# Designing a nanobody against a Clostridium ferric uptake regulator family protein

Target, a ferric uptake regulator family protein from Clostridium: MNWENLLKDKKIKVTRARIDILKILQECQKSMTAEHIYSIFCEHNKDVNISTIYRSLELFEEKNIVDKVFLPEGVNGFSLKKDDHKHRLKCEVCNKEILVHCPFKQIEELINSEANFKITDHSITLKGICEDCNDKNNKEKHN

Starting nanobody, numbered sequentially along the chain: QVQLQESGGGLVQPGGSLRLSCAASGTIDRLFSMGWYRQAPGKERELVASISYDDDTNYAESVEGRFTISRDNVKNTLYLQMNSLKPEDTAMYYCRDFLYNSWGQGTQVTVSS

Computed backbone of the complex, before any changes:
């Protein structure tokens, strides 16, 4: 991943600290707290304030680069948004398919925290009736 | 879940050399952010050397110029080359993964004549 280009595309000032935060998040299989990221910088003698890390993570969340989840310890954890993790929603009438964003990010983070487990995949089946078919069905019933 | 296992400690004369190894296993793709610590009897555990995700190295002042940290991501092994050993280097040496906060069980280094 070219983090410099991603930050430029999102209109975020490129700094070494921000690149490094993204590299750390990319490598970690669990959500990370700002304090954990800060401790990694400290162990490598990197001169970064914890407030800089918080501001960067909040900006990344605002720009949809990371997800923020509430951890059982009562603090916020952060992780990279996975590449558009989408599921198919299929119309039961006309078989039209659309892609919807995965609704289970918060649940996955809770399970990872409680079970000390990385969820690597899941599958859900979504079925429904598209708006066009629903309108057509309603007109048939009135007729 | 990362498991770390140190090896290579032992008895050595002052001025001698040892190479410590730390083999990593478990759910780990590579050594990303690692360090060596030591703890002498009656003292707190201290960072000796670290190697960052961008290959920058850091050393405690007391070992700089004598110790070299390196990693081999083909073998998933962290190394500490210790040269010009002094009695003050006598300690239990520990490997740590900073990303998962995992520790090894340690390997004893004893420097005495």
């Amino acid at each position: 991943m070219n983090w410099e280009n991603l930050l430029k595309d999102k209109k975020i000032k490129v700094t070494r600290a921000r690149i490094d935060i993204l590299k750390i998040l990319q490598e970690c299989q669990k959500s990370m707290t700002a304090e954990h990221i800060y401790s990694i910088f400290c162990e490598h003698n990197k001169d970064v304030n914890i407030s800089t890390i918080y501001r960067s993570l909040e900006l990344f969340e605002e720009k949809n680069i990371v997800d923020k989840v509430f951890l059982p310890e009562g603090v916020n954890g952060f992780s990279l948004k996975k590449d558009d993790h989408k599921h198919r929603l299929k119309c039961e009438v006309c078989n039209k398919e659309i892609l919807v964003h995965c609704p289970f990010k918060q649940i996955e983070e809770l399970i990872n925290s409680e079970a000390n487990f990385k969820i690597t995949d899941h599958s859900i089946t979504l079925k429904g009736i598209c708006e066009d078919c629903n309108d057509k069905n309603n007109k048939e019933k009135h007729n | 879940q990362v498991q770390l296992q140190e090896s290579g400690g032992g008895l050595v004369q002052p001025g001698g050399s040892l190479r410590l190894s730390c083999a990593a296993s478990g759910t780990i793709d590579r050594l990303f952010s690692m360090g060596w610590y030591r703890q002498a009897p009656g003292k707190e555990r201290e960072l000796v050397a670290s190697i960052s995700y961008d290959d920058d190295t850091n050393y405690a002042e007391s070992v700089e110029g004598r110790f070299t940290i390196s990693r081999d991501n083909v073998k998933n092994t962290l190394y500490l080359q210790m040269n010009s050993l002094k009695p003050e280097d006598t300690a239990m040496y520990y490997c740590r993964d900073f990303l998962y906060n995992s520790w090894g069980q340690g390997t004893q280094v004893t420097v005495s004549s």

All structures and outcomes here are computational predictions, and none has been checked by experiment.

## Design 1: T to L at position 27

The binder's T27, in CDR1, has no lasting contact with the target. Mutating it to L leaves the score essentially unchanged, and the starting design remains the current lead. L27 reaches target N116 and F117, but these contacts away from the main site seem to add little.

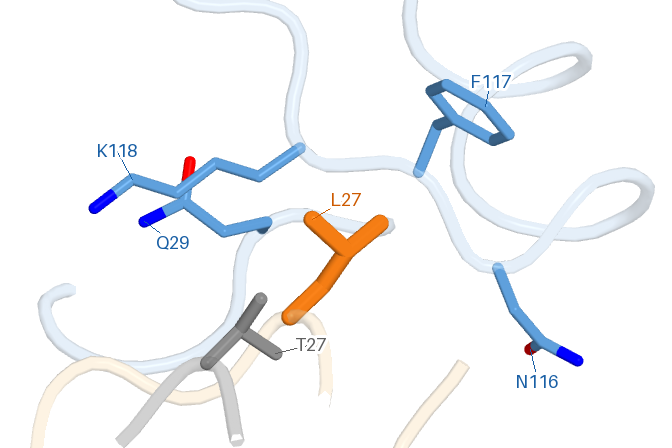
T to L at position 27 near target N116 and F117, with the old side chain gray, the new one orange and target residues blue. Here and below, any dashes link polar atoms that lie close in one sampled model; the discussion ignores those that don't recur across predictions.

## Design 2: D to S at position 29

Binder D29, also in CDR1, has no consistent target partner either. With S in its place, the design scores level with the current lead and is set aside. S29 only grazes target E27, so the position appears peripheral.

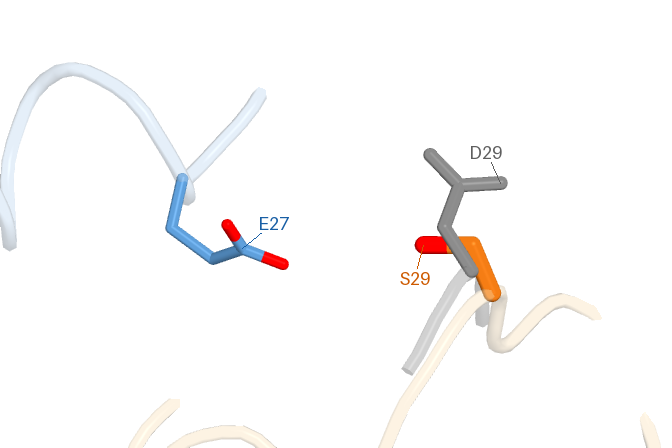
D to S at position 29, with target E27.

## Design 3: N to H at position 101

In CDR3, binder N101 brushes target H36. The mutation to H is computed to be unfavorable and is dropped. H101 lies against H36 and hydrogen-bonds to it, while binder Y100 gains a hydrogen bond to the backbone of target Q29. These contacts do not explain the loss: added interactions need not make a better design.

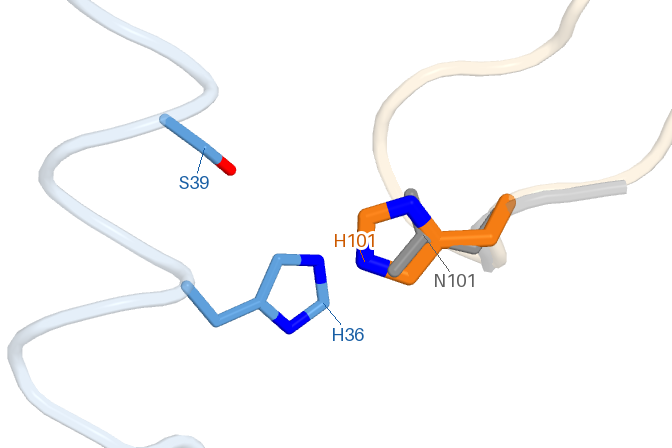
N to H at position 101, with target H36 and S39.

## Design 4: S to E at position 50

Binder S50, in CDR2, hydrogen-bonds to target H44 and the backbone of target E43. Changing it to E scores far below the current lead, which stays. The variant has no reliably predicted binding arrangement. A long, acidic side chain probably crowds this spot and repels E43.

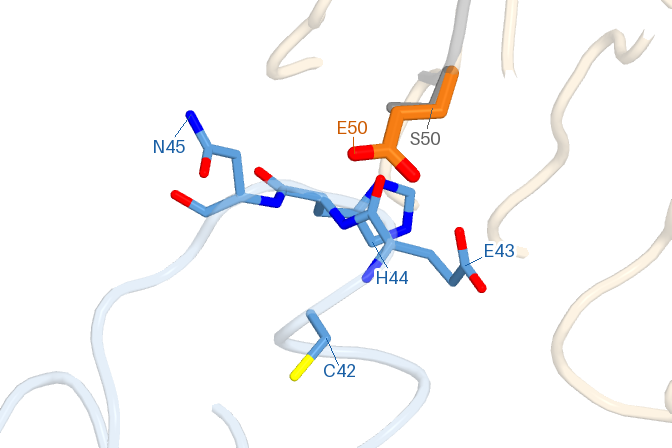
S to E at position 50, overlaid on the earlier pose beside target E43, H44 and N45.

## Design 5: S to A at position 33, D to L at position 54, F to G at position 98

Binder S33 hydrogen-bonds to target H44. Binder D54 forms a salt bridge with target R16, close to the like-charged target D20. Binder F98 rests against target E43 and H44, and its backbone hydrogen-bonds to target H36.

Together, the mutations to A, L and G are computed to be strongly unfavorable, and none is kept. The binder can no longer be placed with confidence. Removing a hydroxyl, a charge and an aromatic ring could each do harm, and this design cannot separate them.

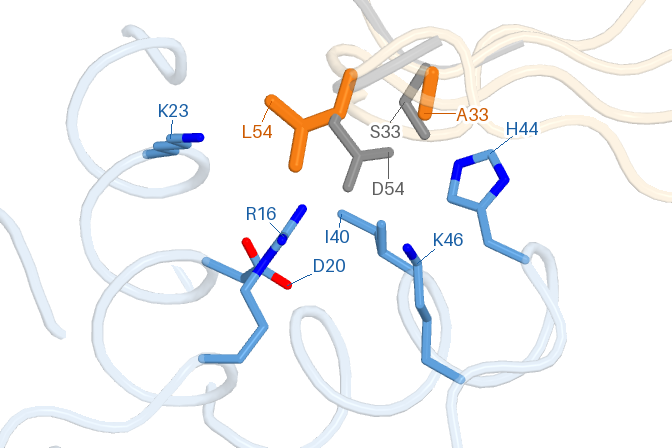
D to L at position 54 and S to A at position 33, overlaid on the earlier pose with target R16, D20 and H44.

## Design 6: S to G at position 50

Here binder S50, with its hydrogen bonds to target E43 and H44, becomes G. The design scores above the current lead and replaces it. G50 makes only faint contact with H44, but binder N58 now hydrogen-bonds to the E43 backbone and lies against H44. Removing the side chain may let CDR2 settle closer, which fits the poor result with the larger E.

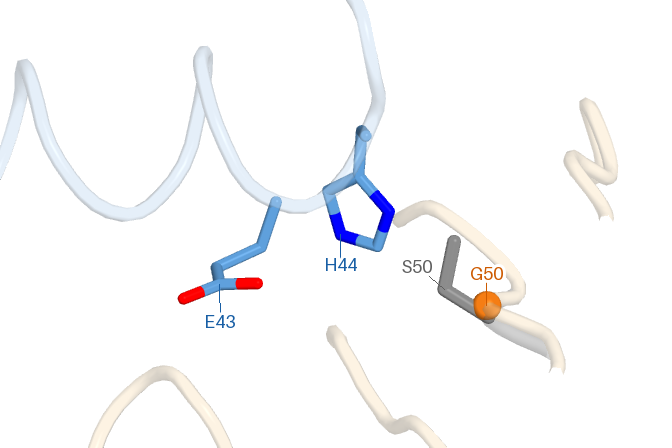
S to G at position 50, with target E43 and H44.

## Design 7: F to I at position 98

Binder F98, the CDR3 ring against target E43 and H44, is mutated to I. The effect is computed to be neutral, so F stays. I98 contacts target I40 and E43, giving up H44 and the backbone hydrogen bond to target H36. Binder Y100 gains a hydrogen bond to the backbone of target E27. One hydrophobic fit seems to substitute for another.

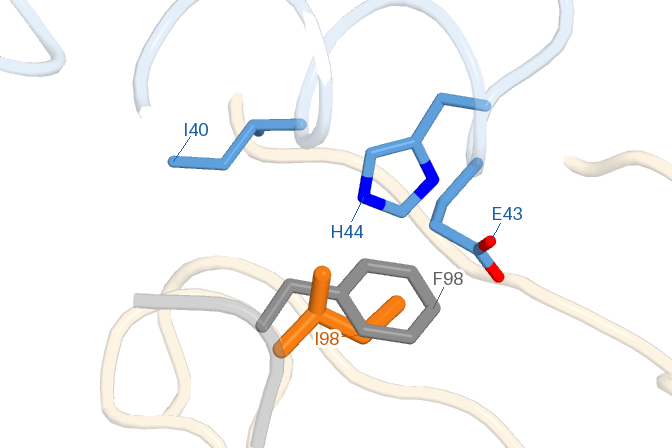
F to I at position 98, with target I40, E43 and H44.

## Design 8: F to H at position 32, Y to D at position 53, N to H at position 58

Binder F32 leans on target I24 and E27. Binder Y53 covers target D20 and I24 and hydrogen-bonds to D20. Binder N58 touches target H44 and N45 and hydrogen-bonds to the E43 backbone.

With H, D and H at these positions, the score falls far below the current lead, and all three are discarded. No dependable pose emerges. Losing hydrophobic cover over I24 and putting an acid beside D20 are plausible causes, but no single mutation can be blamed.

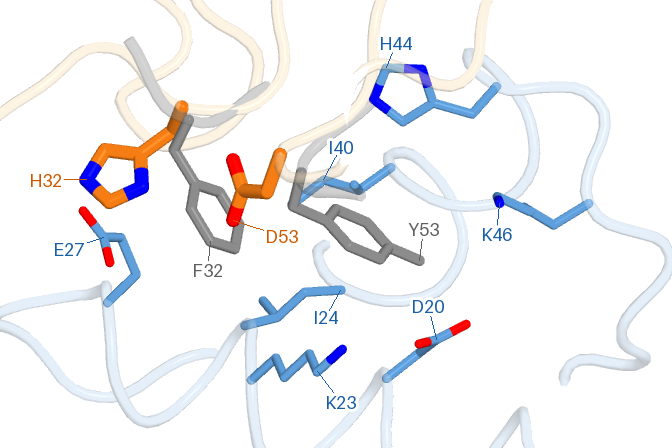
Y to D at position 53 and F to H at position 32, overlaid on the earlier pose with target D20, I24 and E27.

## Design 9: F to Q at position 98

Binder F98, still against target E43 and H44, now becomes Q. This is computed to be unfavorable, and the current lead holds. Q98 keeps the backbone bond to target H36 and hydrogen-bonds to E43 and H44, while binder N58 loses its contact with target N45. Since I is tolerated, the position probably values nonpolar surface over hydrogen bonds, which polar groups can also make with water.

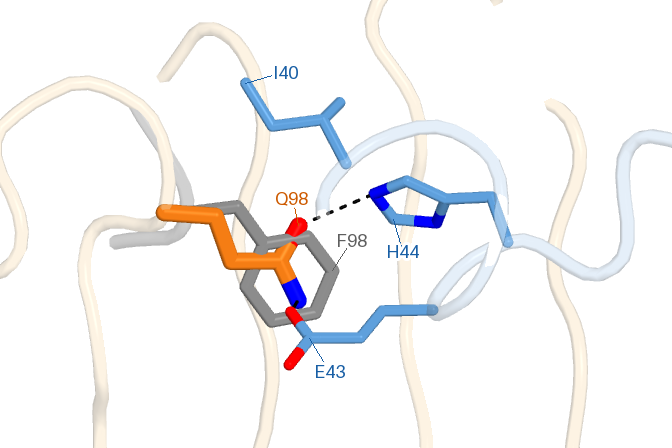
F to Q at position 98, with target I40, E43 and H44.

## Design 10: D to Q at position 54

In the current lead, binder D54 forms salt bridges with target R16 and K46 while sitting near target D20. Its mutation to Q scores far lower and is rejected. The predicted placement becomes uncertain. Attraction to the basic residues apparently outweighs repulsion from D20, consistent with design 5, which also removes this charge.

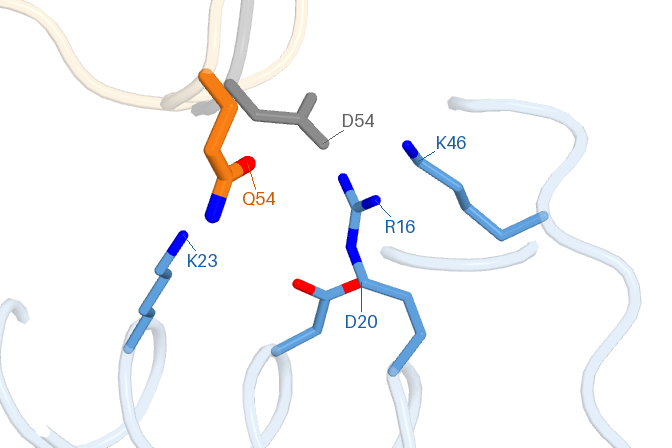
D to Q at position 54, overlaid on the earlier pose with target R16, D20, K23 and K46.

## Design 11: N to K at position 58

Binder N58 hydrogen-bonds to the backbone of target E43 and lies along target H44 and N45. Substituting K is computed to be highly unfavorable, so N is retained. K58 keeps the backbone bond, presses against E43 and hydrogen-bonds to N45, but binder R96 loses its salt bridge with E43. The longer, positive side chain may disturb that pairing, showing how a mutation can cost a contact elsewhere.

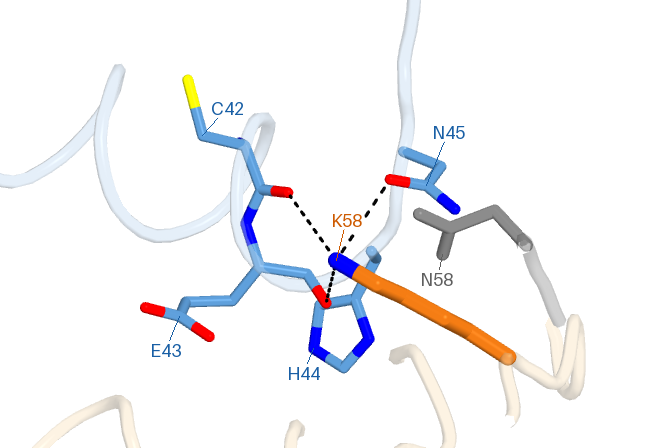
N to K at position 58, with target E43, H44 and N45.

## Design 12: Y to W at position 53

Binder Y53, in CDR2, hydrogen-bonds to target D20 and sits over D20 and I24. The mutation to W is computed to be favorable, making this the current lead. W53 preserves those interactions and extends to target I40, H44 and K46, while binder N101 gains a hydrogen bond to target H36. The larger ring likely fills the space between the target's helices better while still offering D20 a hydrogen-bond donor.

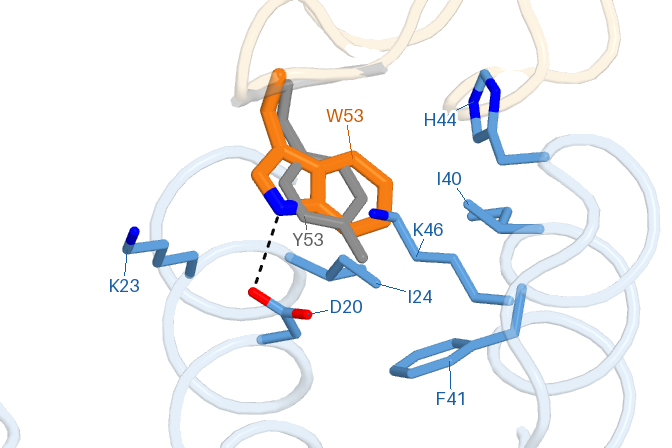
Y to W at position 53, with target D20, I24, I40, H44 and K46.

## Design 13: F to I at position 98, alongside W53

Binder F98, which contacts target H36, E43 and H44, is changed to I in the new background. The score is about the same, and the mutation is not adopted. I98 again meets target I40 and E43, and binder W53 reaches target F41. Binder L47 loses contact with E43, and binder N101 its bond to H36, so gains and losses may cancel.

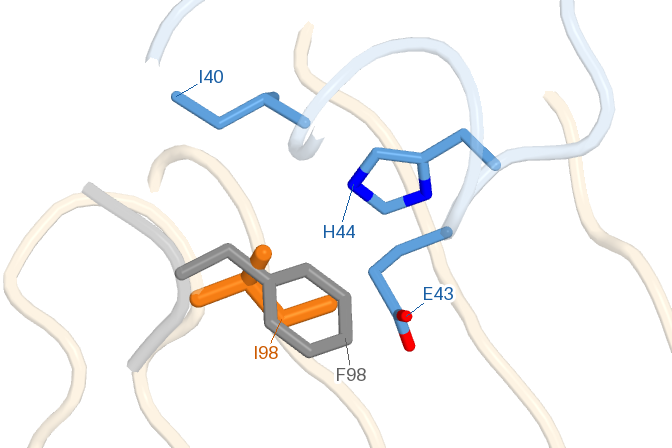
F to I at position 98, shown with target I40, E43 and H44.

## Design 14: F to R at position 98

Next, R replaces the ring of binder F98 beside target E43 and H44. This design scores far below the current lead and goes no further. No trustworthy complex is predicted. Although R could in principle pair with E43, the result suggests, as Q does, that this spot prefers a hydrophobic side chain.

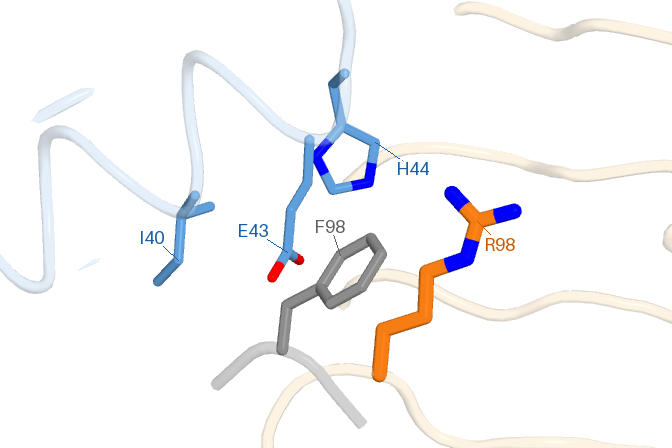
F to R at position 98, with target I40, E43 and H44.

## Design 15: N to D at position 101

Binder N101 now hydrogen-bonds to target H36. Mutation to D makes no appreciable difference to the score, and the current lead stands. D101 has no persistent target contact, so that hydrogen bond appears dispensable.

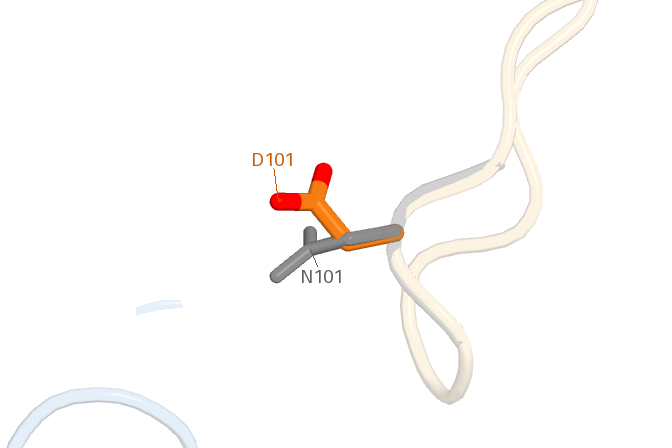
N to D at position 101, with the earlier binder overlaid on the new pose and no target residue close enough to draw.

## Design 16: S to T at position 33

Binder S33, the CDR1 hydrogen-bond partner of target H44, is mutated to T. The result scores below the current lead, so S stays. T33 keeps the bond, while binder N58 trades its contact with target N45 for a hydrogen bond to H44. The added methyl group may nudge a snug fit out of place, though the contacts do not settle this.

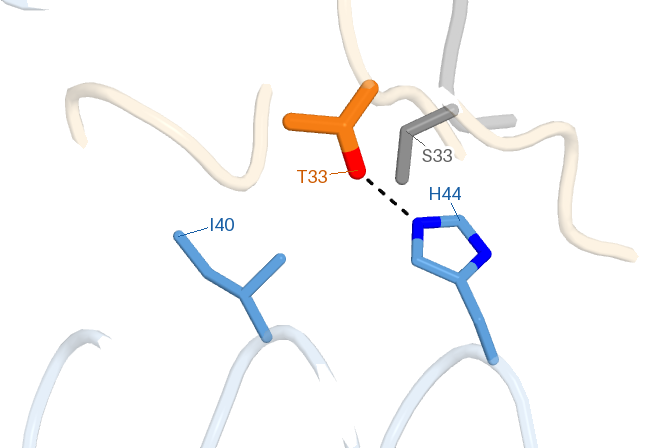
S to T at position 33, with target I40 and H44.

## Design 17: G to A at position 50, S to D at position 52, F to I at position 98

Binder G50 skims target H44, binder S52 rests against it, and binder F98 contacts target H36, E43 and H44. The combined change to A, D and I is computed to be favorable and becomes the current lead.

A50 lightly meets E43 and H44. D52 stays against H44 and adds a salt bridge with target K46, and I98 contacts target I40 and E43. Binder W53 leaves K46 and gains target K23 and F41. The new salt bridge is an appealing explanation, especially as I98 alone is neutral, but neither D52 nor A50 is tested separately.

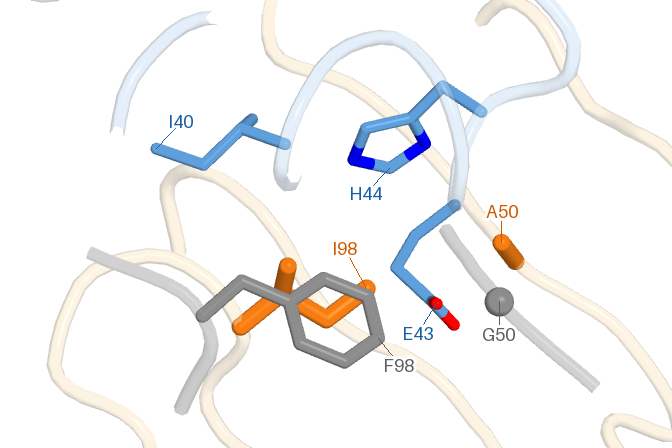
F to I at position 98 and G to A at position 50, with target I40, E43 and H44.

## The final design

Design 17 is the best overall. It scores far above the start, with a confidently predicted interface, and differs from it by A50, D52, W53 and I98.

Final sequence: QVQLQESGGGLVQPGGSLRLSCAASGTIDRLFSMGWYRQAPGKERELVAAIDWDDDTNYAESVEGRFTISRDNVKNTLYLQMNSLKPEDTAMYYCRDILYNSWGQGTQVTVSS

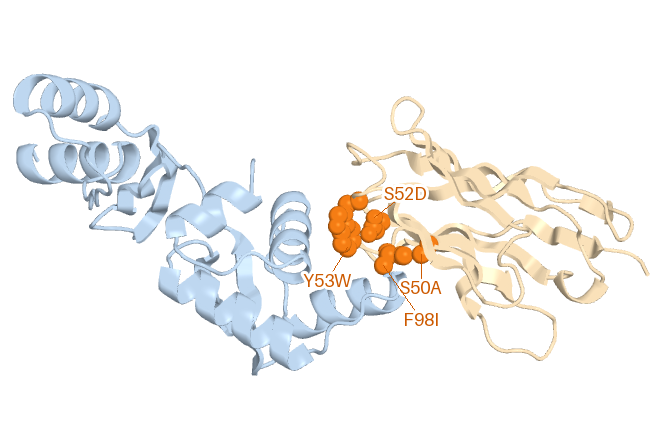
The final complex, with the target pale blue, the binder pale orange and side chains that differ from the start as orange spheres.

## What this target wants from a binder

The predictions favor a large aromatic at binder position 53, where W spans target I24, I40, F41 and H44 and hydrogen-bonds to D20. Position 98 suits a hydrophobic F or I rather than Q or R. Binder F32 and L99 add packing around target E27, though neither is varied alone.

Charge pairing surrounds this core. Binder D52, D54 and D56 face the target's basic R16, K23 and K46, with the clearest evidence for keeping D54. Binder R30 pairs with target E27, while binder R96 and Y37 engage target E43.

Near target E43 and H44, the predictions favor compact residues: S at binder position 33, G or perhaps A at 50, and N at 58. They argue against T at 33, E at 50 and K at 58. The peripheral positions 27, 29 and 101 offer no computed gain from the mutations tried, and H at 101 is best avoided.